Designing a nanobody against a Trm112 family protein

The target is a Trm112 family protein from Nitrospirota, possibly a single domain of the full protein.

Target sequence: MAERTEAKRPVNIDKELLAILCCPDTKQDVSLADEALIAKLNEAVTRGQLKNRANKPVTESLDGGLIRGDRKILYPIREDIPVMLIEEGIPLEGMI

The starting binder is a nanobody of 112 residues: EVQLVESGGGLVQAGGSLRLSCVASGITLGNGDQAWYRQPPGNERDWVATIGRGDINYADSVKGRFTVSRDNAKNTLYLQMNSLEPEDTATYYCWDLLNDIWGQGTLVTVSS

The predicted pose of the binder on its target:
């Protein structure tokens, strides 16, 4: 059985799009999360310990994330597509 | 040992100014995101301001009056608070996102 060893590429989000995106719940601005945070969240994904606001396990690793101004919620980015749904938001306080 | 320690709180009259400090040990602040929160007496903790690697964000209630900054050489986060109002009375906490670590808080009391 062959294993793939493809390195993940940096998230590619149009800067003009990023400038107009906001939290769908609170309307706060969002920004790209640092790679260190994404790595830490993905460790929690691997352990089955990360849940979204719908209280469902996050089972797919994140390519990146858009983090809210207050840093309480992160919205996943998968294959360069931001998932801007309230229920898909990942609460950060106490989760990492 | 990761630790955040706030200081600079105190009693001040309305219209006055204070500068809060948050000194970090065991982590380097300039690598990540930090925020100030405040907890008014008998109330929940409210977000005040965030400083990240490339952005700064403020709650609407403090925009134009408060300024967050970071001195990476001193590994210290600051909150400059101007035009203070009695409603700013709270215990102020600094928070590091990546490590999910809070300081112990520093009390600010604004008298009218």
């Amino acid at each position: 059985m062959a294993e793939r060893t493809e390195a993940k590429r940096p998230v590619n989000i149009d800067k003009e799009l990023l400038a107009i995106l906001c939290c769908p719940d609170t309307k706060q601005d969002v920004s790209l999360a640092d790679e260190a945070l994404i790595a830490k969240l993905n460790e929690a994904v691997t352990r089955g310990q990360l849940k979204n606001r719908a209280n469902k396990p996050v089972t797919e690793s994140l390519d990146g994330g858009l983090i809210r101004g207050d840093r309480k919620i992160l919205y996943p980015i998968r294959e360069d597509i931001p998932v801007m749904l309230i229920e898909e938001g990942i609460p950060l306080e106490g989760m990492i | 040992e990761v630790q955040l320690v706030e200081s600079g709180g105190g009693l001040v009259q309305a219209g006055g100014s204070l500068r809060l400090s948050c000194v970090a040990s065991g982590i380097t602040l300039g690598n990540g995101d930090q925020a100030w929160y405040r907890q008014p007496p008998g109330n929940e903790r409210d977000w005040v301001a965030t400083i990240g690697r490339g952005d700064i964000n403020y709650a609407d209630s403090v925009k134009g009056r408060f300024t967050v900054s970071r001195d990476n050489a001193k590994n210290t986060l600051y909150l400059q608070m101007n035009s203070l109002e009695p409603e700013d009375t709270a215990t102020y906490y600094c928070w590091d996102l990546l490590n999910d670590i809070w300081g112990q808080g520093t009390l600010v009391t604004v008298s009218s």

The site on the target consists mostly of loops, including D34, G69 to K72 and L92 to I96, with S31 on a strand and A36, L37 and K40 on a helix. The nanobody meets it with its framework and three binding loops, CDR1 to CDR3. Numbering runs sequentially along each chain and follows no antibody scheme.

Every structure and every effect on binding described here is computed rather than measured. All mutations are in the binder, and each variant is compared with its parent, the best design so far.

G32R and G52F replace glycines in CDR1 and CDR2 that only graze the target's D34 and R71, respectively. True or false: this variant and the parent are predicted to bind about equally? False; predicted binding is far worse, with no reliable placement on the target. Bulky side chains may not fit, or either loop may need glycine's flexibility.

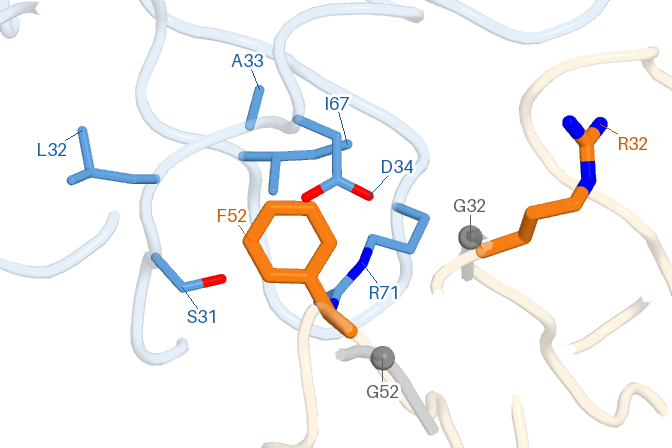
G32R and G52F on the parent's pose near target D34 and R71, with old side chains gray, new ones orange and target residues blue. Each close-up shows one of several predicted models, with close polar atoms joined by dashes; the text goes by what most predictions agree on, which may be fewer bonds.

D100N alters a CDR3 aspartate that hydrogen-bonds to the backbone of target G94. Would one anticipate weaker binding than the parent's? Yes, much weaker binding is predicted, and the complex becomes uncertain. Asparagine has nearly the same shape, which suggests that the carboxylate matters.

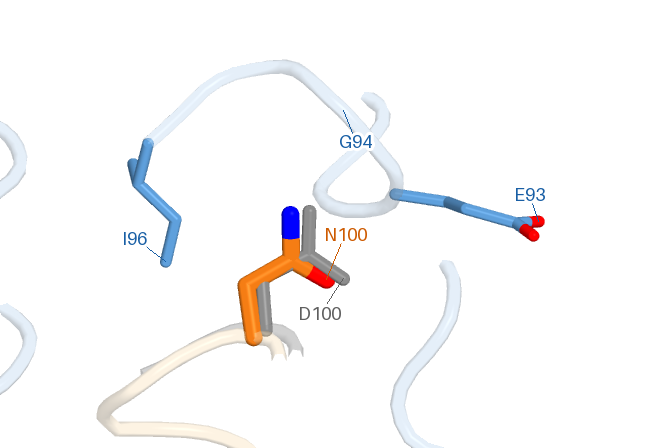
D100N on the parent's pose, beside target E93, G94 and I96.

D33L replaces a salt bridge partner of target R71, while L98Q replaces a CDR3 leucine lying against target A36, L37 and K40. How would you characterise the outcome? Predicted binding is severely impaired, with no dependable pose. Losing the charge pair or putting a polar group against the helix could each be responsible.

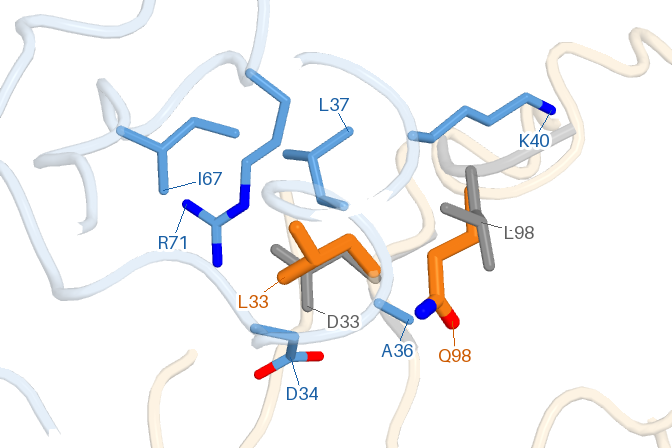
D33L and L98Q on the parent's pose, with target A36, L37, K40 and R71.

Say we introduce N57Y in CDR2, where the asparagine rests against target G69. Gain, loss, or no real change? A large predicted loss, leaving the binding arrangement unresolved. There may be too little room for a ring so near the target's backbone.

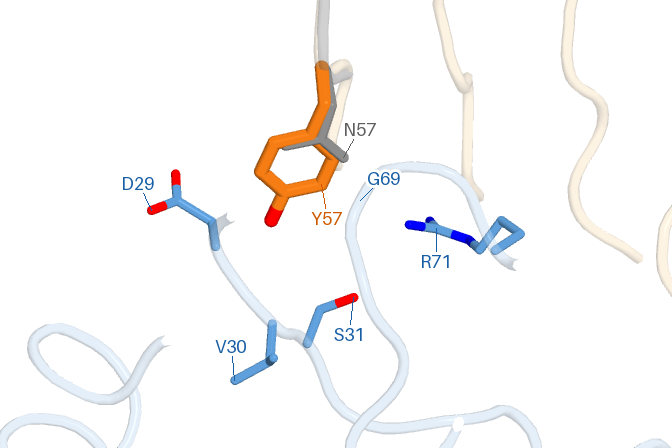
N57Y on the parent's pose, near target D29, G69 and R71.

L98Y changes the leucine on the target's helix, and N99D changes a neighbour that just brushes target K40. Do they leave affinity intact? No, predicted affinity drops, and the pose is in doubt. An aspartate might attract K40, but any such benefit seems outweighed, perhaps by the tyrosine's bulk.

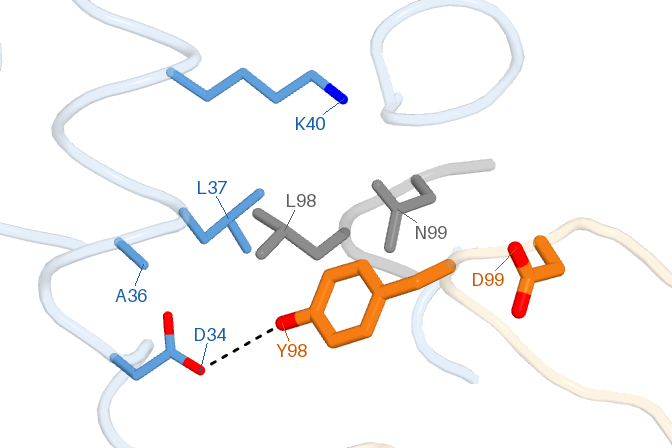
L98Y and N99D with target A36, L37 and K40.

L98F enlarges that same leucine, and D100E lengthens the aspartate bonded to target G94. Is the variant better or worse than the parent? Far worse, by prediction, and no trustworthy complex emerges. Both mutations keep their chemical class, so size or reach is a plausible problem.

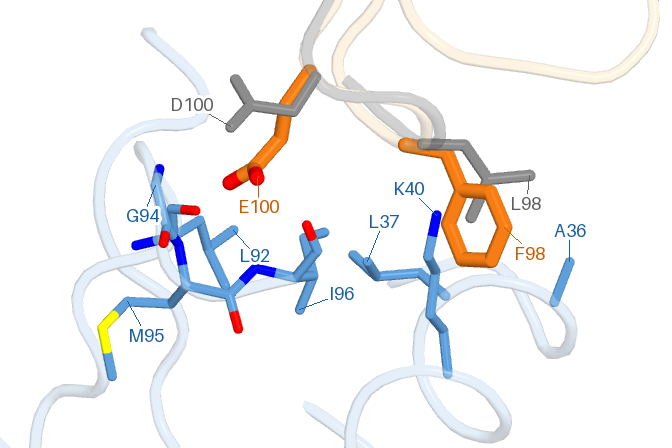
L98F and D100E on the parent's pose, with target L37, K40 and G94.

T50D replaces a CDR2 threonine that touches target R71 and hydrogen-bonds to the backbone of target G69. The claim is that variant and parent bind about equally: true or false? False; the variant is predicted to bind far worse and has no clear pose. Even with an arginine nearby, burying a carboxylate close to backbone oxygens and target D70 may be costly.

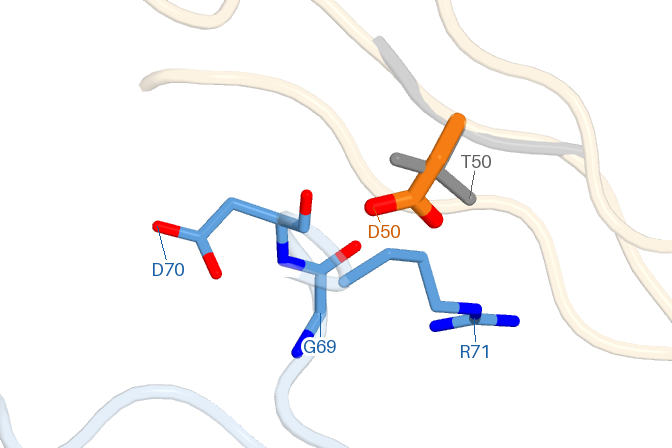
T50D on the parent's pose, beside target G69, D70 and R71.

R53Y and D55T alter two charged CDR2 residues. R53 forms a salt bridge with target D34, while D55 forms one with target R71 and hydrogen-bonds to target S31. Should we expect this variant to bind less well? Yes, weaker binding is expected, and its placement is unreliable. Giving up two salt bridges could explain this, though their separate worth is unknown.

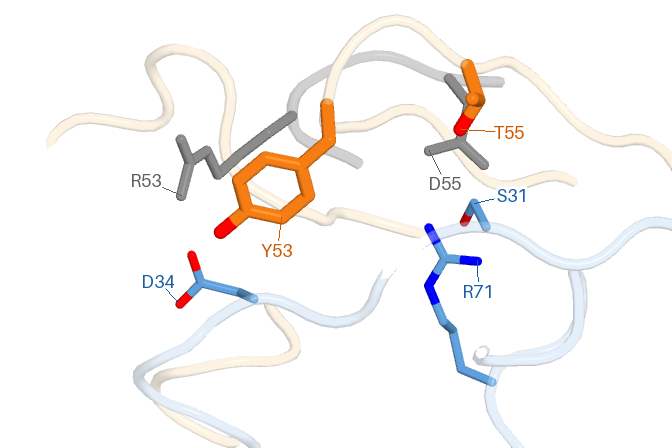
R53Y and D55T with target S31, D34 and R71.

T50A trims the threonine that meets target G69 and R71, and D55S shortens the aspartate that meets target S31 and R71. What best describes the outcome? Improved predicted binding, so this variant becomes the parent.

A50 gives up the hydrogen bond to G69 but still lies against R71. S55 hydrogen-bonds to both S31 and R71, and binder N57 gains a hydrogen bond to R71. Elsewhere, binder D33 no longer sits close to the like charge of target D34, and binder L97 loses contact with R71. Smaller side chains may let CDR2 settle better around the arginine, although neither mutation can be credited alone.

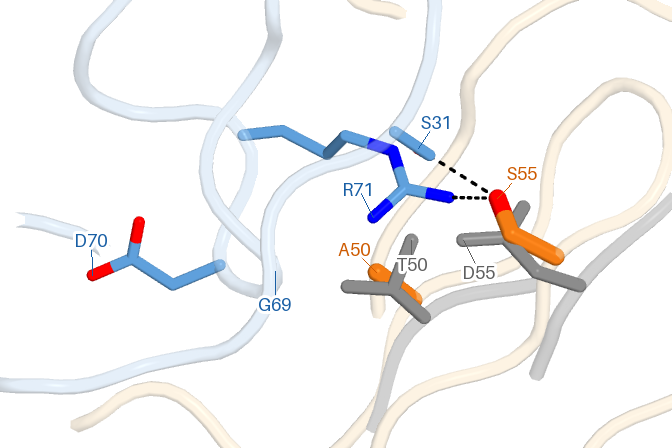
T50A and D55S with target S31, G69, D70 and R71.

Binder N57 now contacts target G69 and R71, while W95 in CDR3 lies against target R71 and E93. Suppose we make N57T and W95Y: gain, loss, or little change? A heavy predicted loss, without a credible pose. Threonine may fall short of the hydrogen bond to R71, and tyrosine offers less surface than tryptophan.

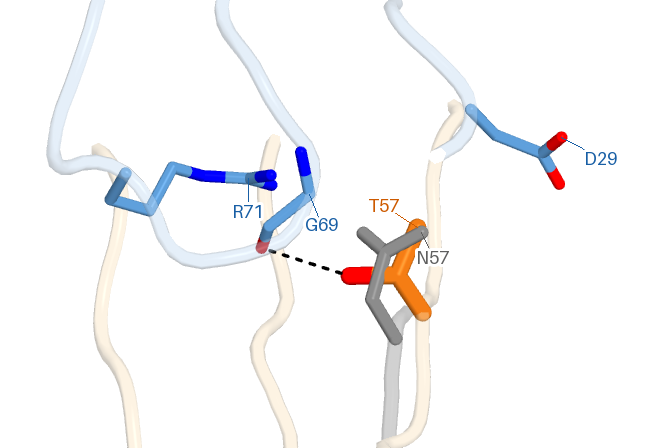
N57T with target D29, G69 and R71.

S55E replaces the serine bonded to target S31 and R71, and D100G removes the side chain bonded to target G94. Is affinity preserved? No, computed affinity falls sharply, and the interface is poorly defined. Glutamate may be too long for position 55, while glycine sacrifices a hydrogen bond and may loosen CDR3.

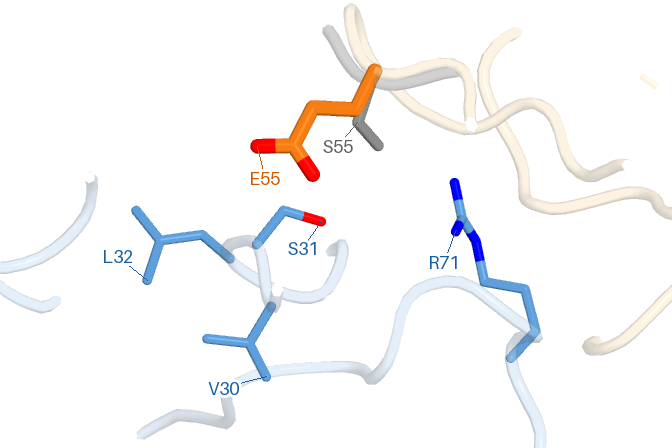
S55E on the parent's pose, near target S31 and R71.

D33I and N57L put hydrophobic side chains in place of a salt bridge and a hydrogen bond to target R71. Do they leave binding better or worse? Much worse in the prediction, which finds no convincing complex. The arginine's charged tip probably needs polar partners, and neither replacement supplies one.

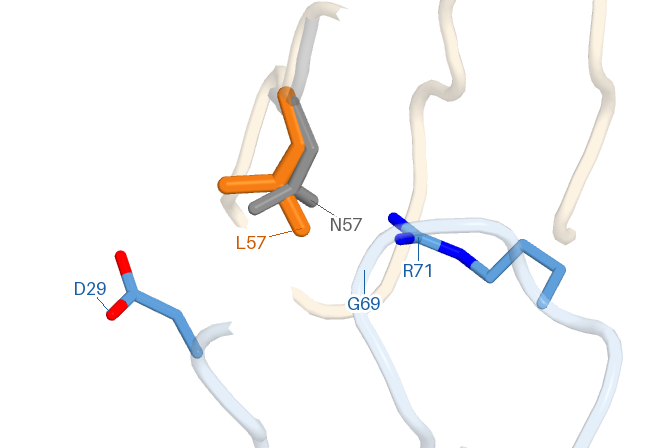
N57L on the parent's pose, near target D29, G69 and R71.

I51T changes a CDR2 residue that scarcely reaches target R71, and L98I reshapes the leucine against target A36, L37 and K40. True or false: binding stays about the same? False; the variant is predicted to bind better and becomes the parent.

T51 still makes minimal contact. I98 keeps L37 and K40, including a backbone hydrogen bond with K40, but loses A36. Binder W47 picks up target Q28, the bond between binder S55 and R71 now involves backbone, and binder D100 comes near the like charge of target E93. These mixed changes do not clearly explain the gain or show which mutation causes it.

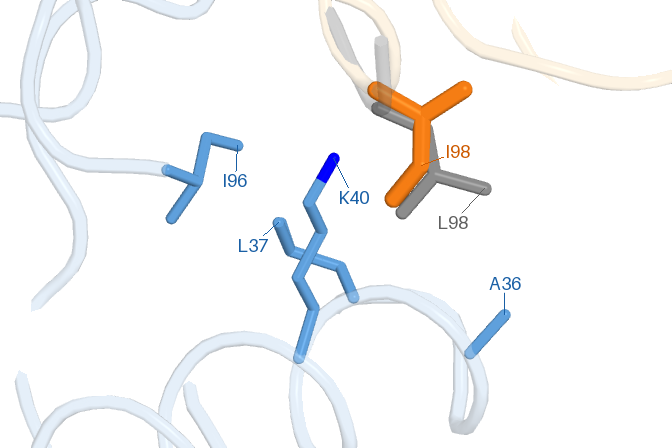
L98I with target A36, L37, K40 and I96.

D33E lengthens the aspartate paired with target R71, which in this parent is again near target D34. L97Y replaces a CDR3 leucine touching target L92. Would one anticipate poorer binding? Yes, far poorer binding is predicted, with no secure pose. The longer acid may misalign the salt bridge, or the ring may crowd the interface.

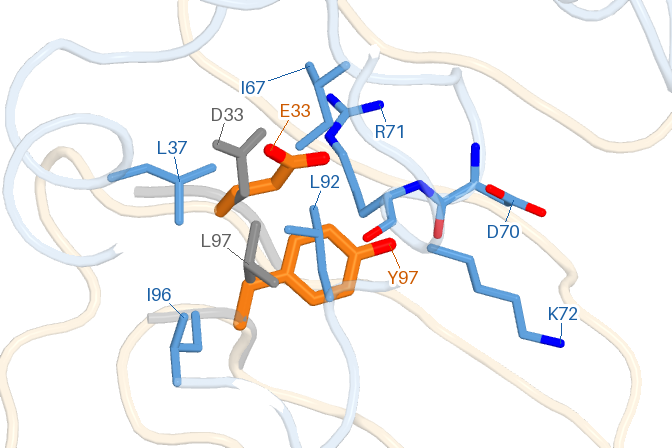
D33E and L97Y on the parent's pose, with target L37, R71 and L92.

S55V replaces the serine bonded to target S31 and R71, and L97F replaces the leucine beside target L92. How would you describe the effect? Predicted binding is greatly impaired, and the contacts are uncertain. Valine lacks a hydroxyl for S31, and phenylalanine may be too large, so either could contribute.

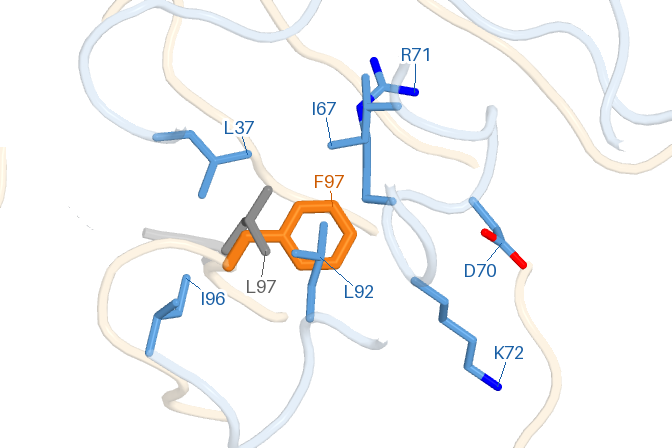
L97F on the parent's pose, with target L37, I67, R71 and L92.

Say we make L97V alone, shortening the leucine that touches target L92. Gain, loss, or no real change? A large predicted gain, and the variant becomes the parent. V97 contacts both R71 and L92 of the target, binder W95 also reaches L92, and the close approach of like charges between binder D100 and target E93 is relieved. The gain belongs to this one mutation, perhaps because a compact side chain lets CDR3 seat more snugly.

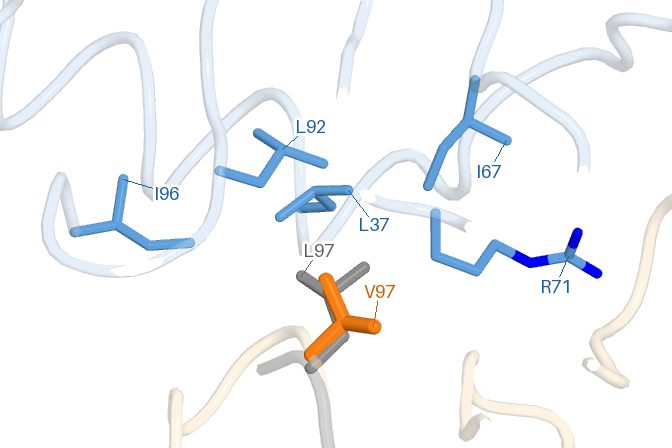
L97V with target L37, I67, R71, L92 and I96.

D100E, this time alone, extends the aspartate that touches target E93 and bonds to the backbone of target G94. Does affinity remain intact? No, predicted affinity drops steeply, and the pose is unreliable. Since the charge is unchanged, the position seems to need aspartate's particular reach as well.

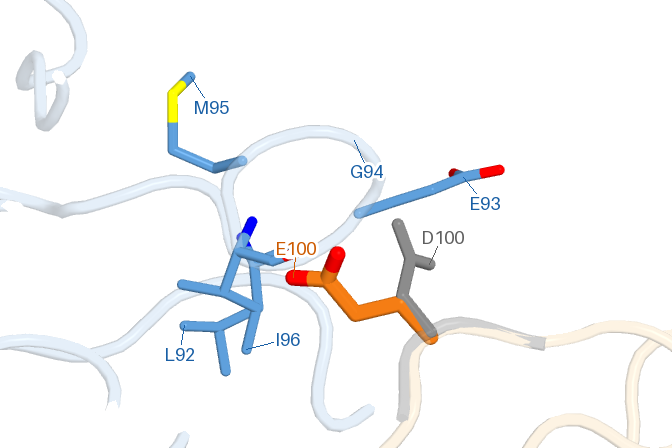
D100E on the parent's pose, beside target E93, G94 and M95.

D33S removes the acid paired with target R71, and A50T restores threonine where alanine rests on that same arginine. Is binding better or worse than the parent's? It is predicted to be far worse, with no well-defined complex. Threonine was compatible with the starting pose, which casts suspicion on the lost salt bridge, but the pair does not isolate it.

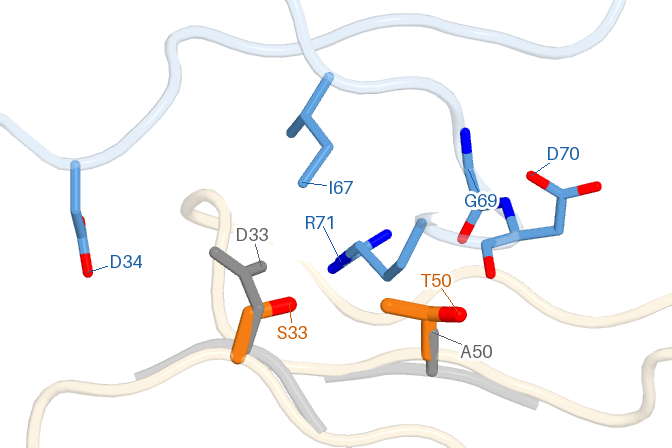
D33S and A50T on the parent's pose, with target D34, G69 and R71.

The best design overall carries T50A, I51T, D55S, L97V and L98I. It is predicted to bind far better than the starting nanobody, and its interface is modelled with confidence.

Final sequence: EVQLVESGGGLVQAGGSLRLSCVASGITLGNGDQAWYRQPPGNERDWVAATGRGSINYADSVKGRFTVSRDNAKNTLYLQMNSLEPEDTATYYCWDVINDIWGQGTLVTVSS

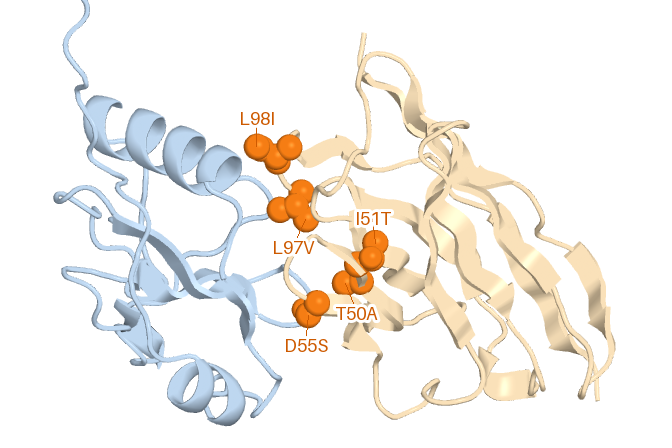
The whole final complex, with the target pale blue, the binder pale orange and side chains that differ from the start as orange spheres.

The predictions favor a binder that surrounds target R71. Binder D33 supplies a salt bridge, S55 and N57 supply hydrogen bonds, and A50, W95 and V97 supply packing. This suggests keeping aspartate at 33, asparagine at 57 and tryptophan at 95, with a small uncharged residue at 50 and a small polar one at 55 that can also bond to target S31.

In CDR3, the favored side chains are valine at 97 against target L92, isoleucine at 98 against the helix at A36, L37 and K40, and aspartate at 100 for the backbone of target G94. In CDR2, R53 pairs with target D34. The framework contributes too, although its positions were never varied: Y37 and W47 cover the target's G69 to K72 loop, while R45 and W102 engage target E93.

The predictions disfavor aromatic rings at 57, 97 and 98, an acid at 50, bulky replacements for the glycine pair at 32 and 52, and every tested substitution of D33 or D100. The evidence is most direct for T50D, N57Y, D100N and D100E, each tested alone, while the rest comes from paired mutations. Overall, predicted binding is best with compact side chains that fit closely and leave R71 its polar partners.